# Reshaping a nanobody's interface with ost3/OST6

The target is the oligosaccharyl transferase subunit ost3/OST6 from Mortierellaceae.

Target sequence, possibly a single domain: MPFMALAQAPDPLSDKIAVLQATAMAHNGIIQLDSNSFDNMLSKPRNYSVVVLFTAMSPEFKCIPCKNFDPEFKLVASSWSKIPDRKRLFFGIVDFKDGQQVFQKFGMVSAPSLLYFPTGDSNQELPDFDRFDFNSR

Starting nanobody, numbered sequentially along the chain: QVQLVESGGGLVRPGGSLRLSCAASGSSIKDFVMGWYRQAPGKQRELVARITILGSTKYADSVKGRFTISRDNAKNAVYLQMNSLKPEDTAVYYCNARDFSGSGDDYWGQGTQVTVSS

Folding the sequences together gives this model.
């Protein structure tokens, strides 16, 4: 190669999305999270959306709703991963044993809980999420 | 199965302080989200303060900076320190326990009356 063209600097958001896509592909649409990887994935700016399942699967909790919902969440995530993506949406799971700092930061009062994090172009902290309660009644 | 008993209520003048206690029995509260609710005459029961199993707290806006919730898992008890009391804090105060694991039902105490009056 007699000369080199100037390389464009990598776009950090494009690199981040590529890593998330590869991780999701390797795990049937699921990105397993601990406290550090949660903070990295949800950091702003963010040009993708994330649905995160907060769960507690350790036996000491005896969380029947967690056990019942886990396969349903994974089914939705795997089905989504097979659709040609016009929206950038990722599915994460954070278990209490691996994500206590995140559970504490969000003041989580129960498991399982489902939070949706839309795109965010600013340094706004997670005020923009929807919560779904699985344990009504 | 947990049973909750509140104490520490009473009559106090504006600007005074009270400390409510909630004694739990039957099960350890370590895996329960604990809370204080209140119900004033003619109003619906409202959250005053709650504390999660990891110690994160939430307060109603009307009590922020004046009330402090705390828990002592070793004594199986929850407290509400109430400072700078106002007539609008007059209510029956209830202790609440909710299992973190999402088992559904809340457990409630019988309530303790707090009256703030001249």
């Amino acid at each position: 190669m007699p000369f080199m063209a100037l390389a464009q600097a990598p776009d950090p958001l494009s690199d981040k999305i590529a890593v998330l896509q590869a991780t999701a592909m390797a795990h049937n649409g699921i990105i397993q999270l601990d406290s550090n990887s949660f903070d990295n994935m949800l950091s702003k700016p963010r040009n993708y959306s994330v649905v995160v399942l907060f769960t507690a699967m350790s036996p000491e909790f005896k969380c029947i709703p967690c056990k019942n919902f886990d396969p349903e969440f994974k089914l939705v995530a795997s089905s989504w991963s097979k659709i040609p993506d016009r929206k950038r949406l990722f599915f994460g799971i954070v278990d209490f044993k691996d994500g206590q700092q995140v559970f504490q930061k969000f003041g989580m009062v129960s498991a399982p809980s489902l939070l949706y994090f839309p795109t965010g172009d600013s340094n706004q902290e997670l005020p923009d999420f929807d919560r779904f309660d699985f344990n009504s009644r | 199965q947990v049973q909750l008993v509140e104490s520490g209520g009473g009559l106090v003048r504006p600007g005074g302080s009270l400390r409510l206690s909630c004694a739990a029995s039957g099960s350890s509260i370590k895996d329960f989200v604990m809370g204080w609710y209140r119900q004033a005459p003619g109003k619906q029961r409202e959250l005053v303060a709650r504390i999660t199993i990891l110690g994160s707290t939430k307060y109603a806006d009307s009590v922020k900076g004046r009330f402090t919730i705390s828990r002592d898992n070793a004594k199986n008890a929850v407290y509400l320190q109430m400072n700078s009391l106002k007539p609008e804090d007059t209510a029956v105060y209830y202790c609440n326990a909710r299992d973190f694991s999402g088992s559904g039902d809340d457990y409630w105490g019988q309530g303790t009356q707090v009256t703030v009056s001249s």

All structures and outcomes here are computed rather than measured, and reflect how a structure prediction model rates each variant's interface.

## The CDR3 loop

With the starting nanobody as the template, the first design makes the change S101->Q in CDR3 and ranks far worse. S101 rests against the target's C63, whereas the glutamine variant cannot be docked with confidence. A long, polar side chain may be hard to accommodate here.

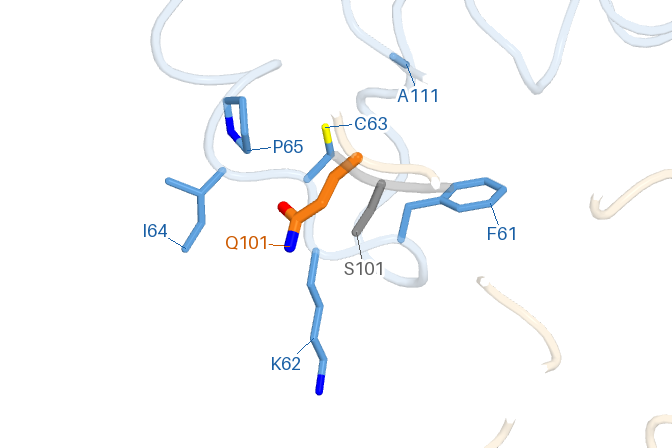
S101->Q near the target's F61, C63 and P65, with the old side chain in gray, the new one in orange and target residues in blue. Dashes in these pictures mark polar contacts in a single prediction; a bond that most other predictions lack is treated as absent in the text.

Next door, G102->F also comes out far behind in the prediction. The backbone of G102 hydrogen-bonds to the target's N135, but with phenylalanine no reliable binding mode emerges. The rigid ring may not suit the local shape of the loop.

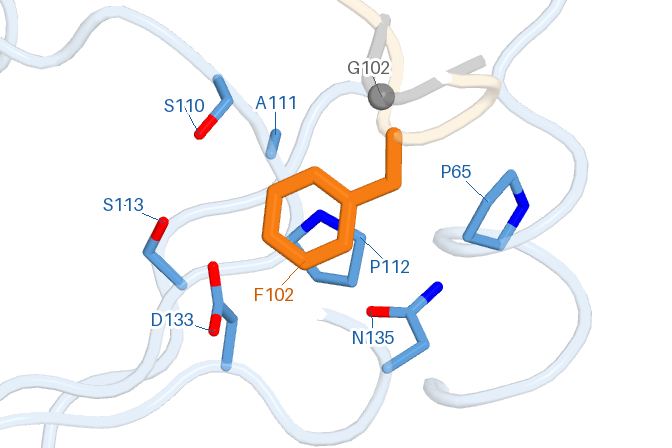
G102->F with the target's S110, A111 and N135.

The design with S103->G ranks better. The serine has no lasting contact with the target, and the glycine only grazes the target's P65 and N135. The gains lie elsewhere: the binder's D31 in CDR1 and I53 in CDR2 now lie against the target's F61. The backbone of G102 also pairs with that of the target's A111. Glycine allows backbone angles that other residues disfavor, which may let the nanobody settle differently. This design becomes the template.

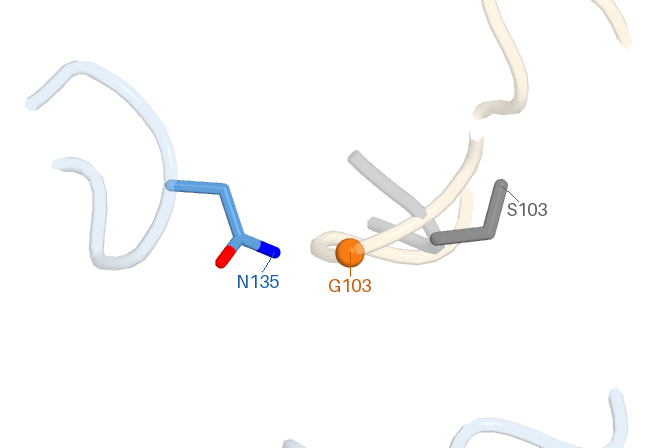
S103->G beside the target's N135.

## CDR2 and the target's V109

R50->K, in CDR2, puts the design far behind in the prediction. R50 lies against V109 in a target loop, and the lysine variant has no dependable placement. Both side chains are positive, so charge alone is evidently not enough. Arginine's longer reach and flat guanidinium group may provide packing that lysine cannot.

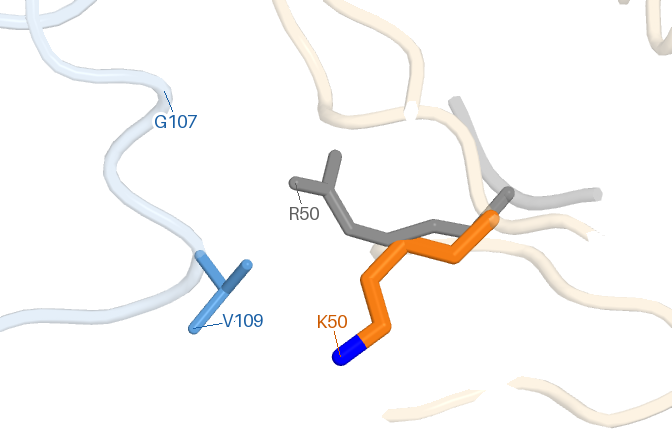
R50->K near the target's G107 and V109.

## CDR3 from position 99 to 103

With G102->E, the design ranks worse. Glutamate keeps the glycine's backbone hydrogen bond to the target's A111, and adds both packing and a hydrogen bond with the target's S110. The contacts do not explain the setback, a reminder that extra interactions need not improve a design.

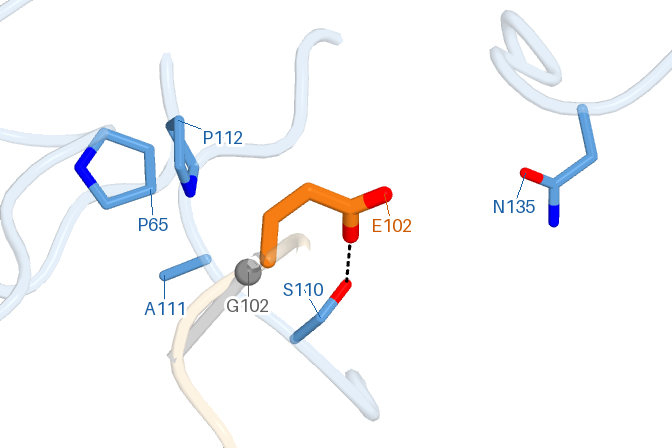
G102->E with the target's S110, A111 and P112.

G103->L comes out far behind the template. Where glycine brushes the target's P65 and N135, leucine leaves the model unsure how the proteins meet. This fits the idea that position 103 benefits from being small and flexible.

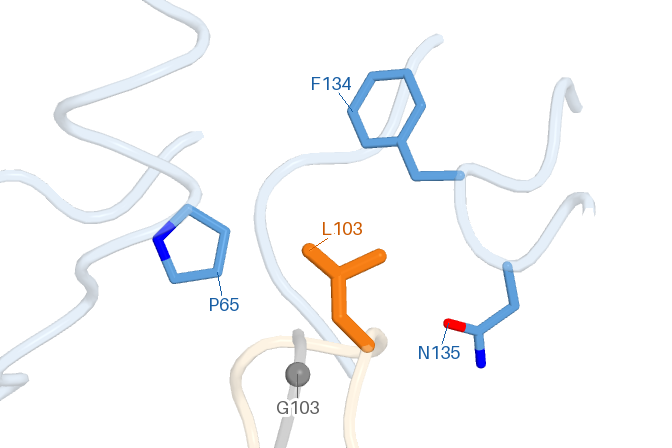
G103->L near the target's P65, F134 and N135.

The change D99->N ranks better. The aspartate makes only glancing contact with the target's V109, and the asparagine has no persistent partner on the target, so contacts do not account for the gain. Removing a negative charge while keeping a similar shape might favor a useful CDR3 conformation. The template now carries D99->N and S103->G.

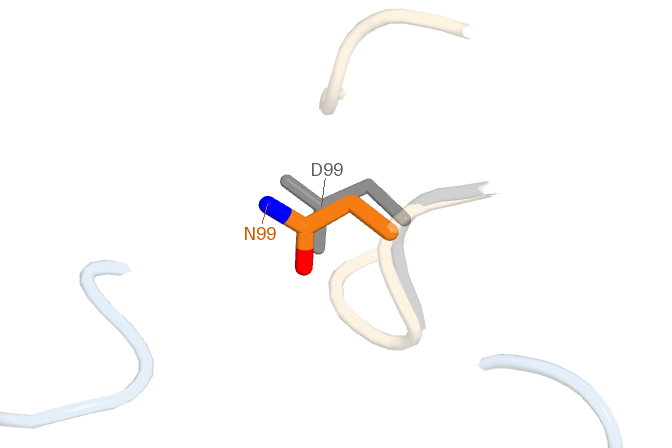
D99->N, with no target residue close enough to be drawn.

On this template, G103->L ranks worse, a milder penalty than before. Leucine, like glycine, only skims the target's P65. The binder's S101 gains contact with the target's F61, but the binder's D31 and I53 both lose theirs. These are the contacts that arrived with S103->G, suggesting that position 103 influences how the other loops meet the target.

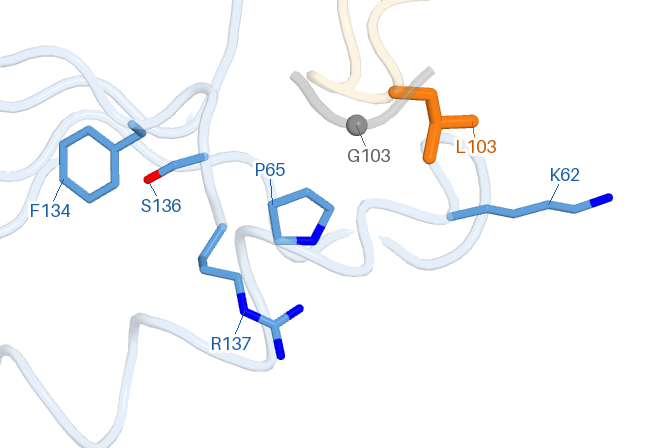
G103->L near the target's K62, P65 and F134.

F100->P sends the design far behind in the prediction. The binder's F100 nestles among the target's F61, F96, F103, V109, S110 and A111, and forms a backbone hydrogen bond with A111. With proline, no convincing complex is predicted. Proline lacks the aromatic ring, restricts the backbone and has no amide hydrogen to donate, and any of these could contribute.

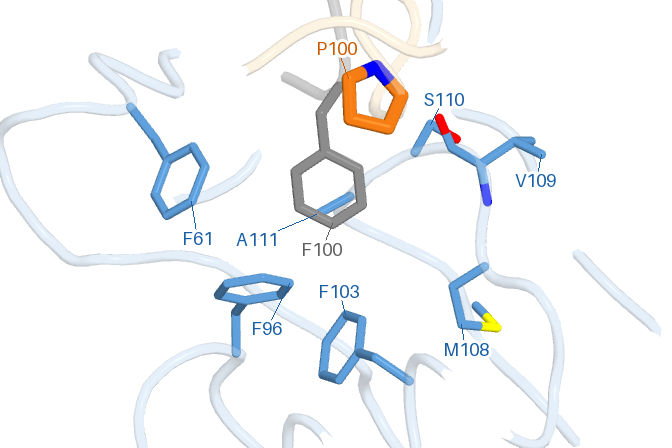
F100->P laid onto the earlier design's pose, with the target's F61, F96, F103 and A111.

The design carrying G102->K ranks far worse. The template's glycine pairs with the backbone of the target's A111, while the lysine variant cannot be positioned reliably. Since glutamate also ranks worse here, a simple preference for one charge seems unlikely.

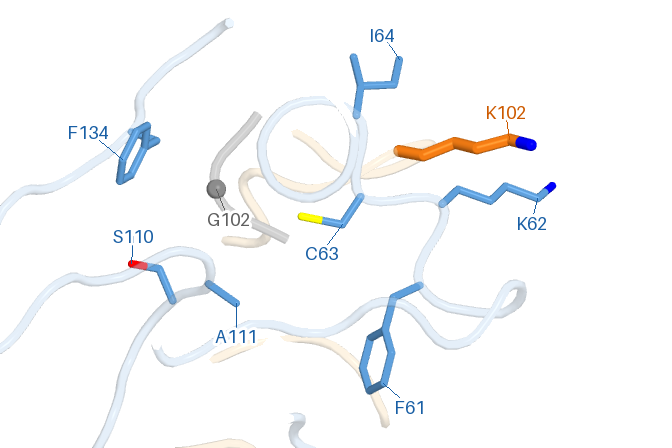
G102->K laid onto the earlier design's pose, near the target's S110, A111 and F134.

## Beside the target's F61, C63 and P65

S101->V comes out ahead in the prediction. Serine touches the target's C63, and valine keeps that contact while also reaching the target's F61 and P65. These residues offer a largely nonpolar surface, which plausibly suits a compact, branched hydrocarbon better than serine's hydroxyl or glutamine's long amide side chain. V101 joins N99 and G103 in the template.

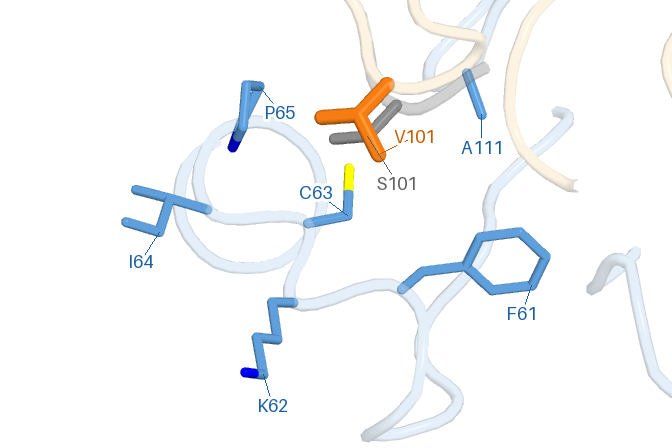
S101->V with the target's F61, C63 and P65.

With V101->T, the design ranks worse. Threonine still meets the target's F61 and C63 but no longer P65, and the binder's G102 loses its backbone hydrogen bond to the target's A111. Threonine is nearly valine's shape, with a hydroxyl in place of a methyl group, so the comparison points to nonpolar character as well as size.

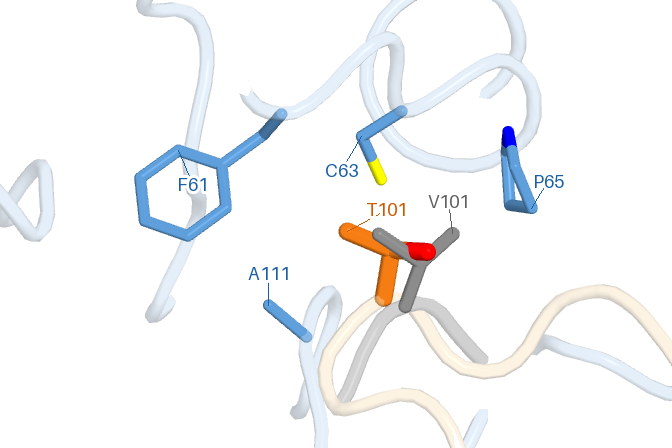
V101->T with the target's F61, C63, P65 and A111.

## Around the target's A111

G102->R ranks about the same as the template, which keeps its glycine. Arginine retains the backbone bond to the target's A111, hydrogen-bonds to the target's S110, S113 and the backbone of P112, and leans on the target's F134. This position can therefore hold a large residue. The new interactions may just offset the cost of replacing glycine, in a way that phenylalanine, glutamate and lysine do not manage on their earlier templates.

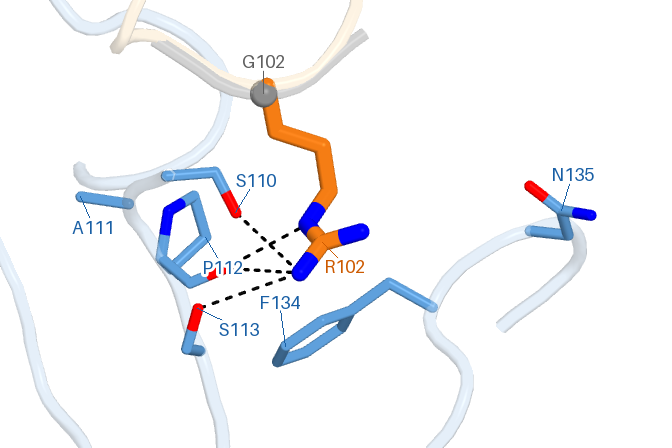
G102->R with the target's S110, A111, P112, S113 and F134.

F100->G comes out far behind in the prediction. Without the ring that fills the pocket lined by the target's F61, F96 and F103, the model finds no trustworthy arrangement. Glycine can still make backbone hydrogen bonds, so this result and the proline one together suggest that the side chain is a main anchor.

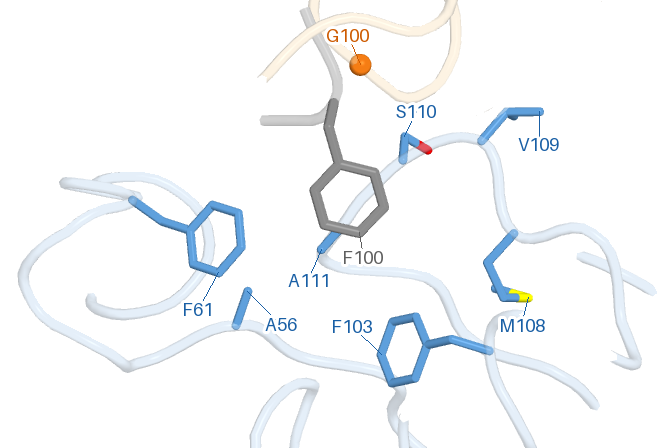
F100->G laid onto the earlier design's pose, with the target's F61, F103, V109 and A111.

F100->W ranks worse. Tryptophan preserves the backbone bond to the target's A111 and most of phenylalanine's packing, gaining the target's A56 but losing V109. In CDR2, T52 parts from the target's G107, and I53 from the target's F61. The larger ring seems to fit the pocket at the price of shifting the neighboring loop.

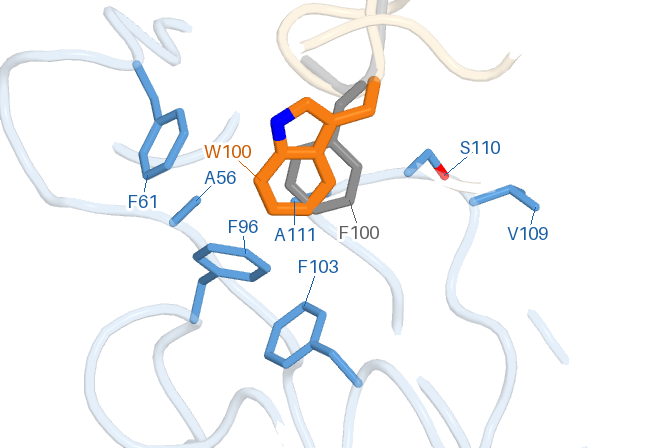
F100->W with the target's A56, F61, F96, F103 and V109.

## The whole interface

The best design combines D99->N, S101->V and S103->G. It ranks far better than the starting nanobody, and its interface is predicted with confidence.

Final sequence: QVQLVESGGGLVRPGGSLRLSCAASGSSIKDFVMGWYRQAPGKQRELVARITILGSTKYADSVKGRFTISRDNAKNAVYLQMNSLKPEDTAVYYCNARNFVGGGDDYWGQGTQVTVSS

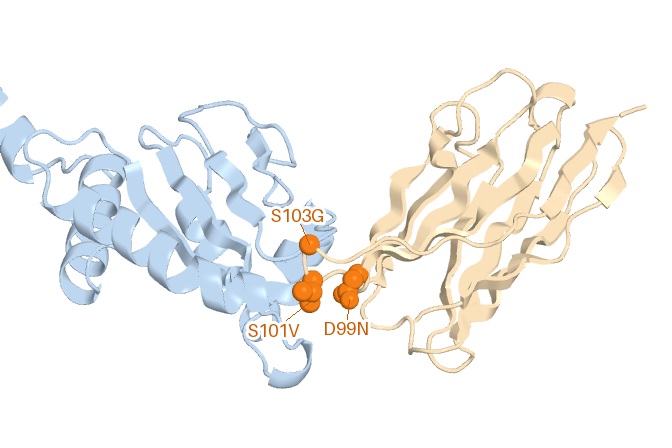
The whole final complex, with the target in pale blue, the binder in pale orange and the side chains that differ from the start as orange spheres.

The predictions favor a binder anchored by phenylalanine at position 100, set among the target's F61, F96 and F103, with a compact nonpolar valine at 101 against the target's F61, C63 and P65. The backbones of binder residues 100 and 102 both bond to the target's A111. Glycine suits 102, with arginine a comparable alternative. Glycine is also preferred at 103, where its backbone bonds to the target's N135 in the final model. At 99, asparagine is favored over aspartate despite having no stable target contact.

Outside CDR3, the predictions favor arginine over lysine at binder position 50, which meets the target's V109 along with the binder's V33. The remaining contacts come from positions that are not varied, so their preferences are unknown. The binder's D31 touches the target's F61, and T52 touches its G107. The binder's I53 and L54 cover the target's helical surface around F96, while L54 and S56 hydrogen-bond with the target's Q104.

The predictions argue against removing or enlarging the ring at binder position 100, polar side chains at 101, phenylalanine, glutamate or lysine at 102, and leucine's bulk at 103. Overall, they favor a snug nonpolar fit and a CDR3 backbone free to pair with the target's loops.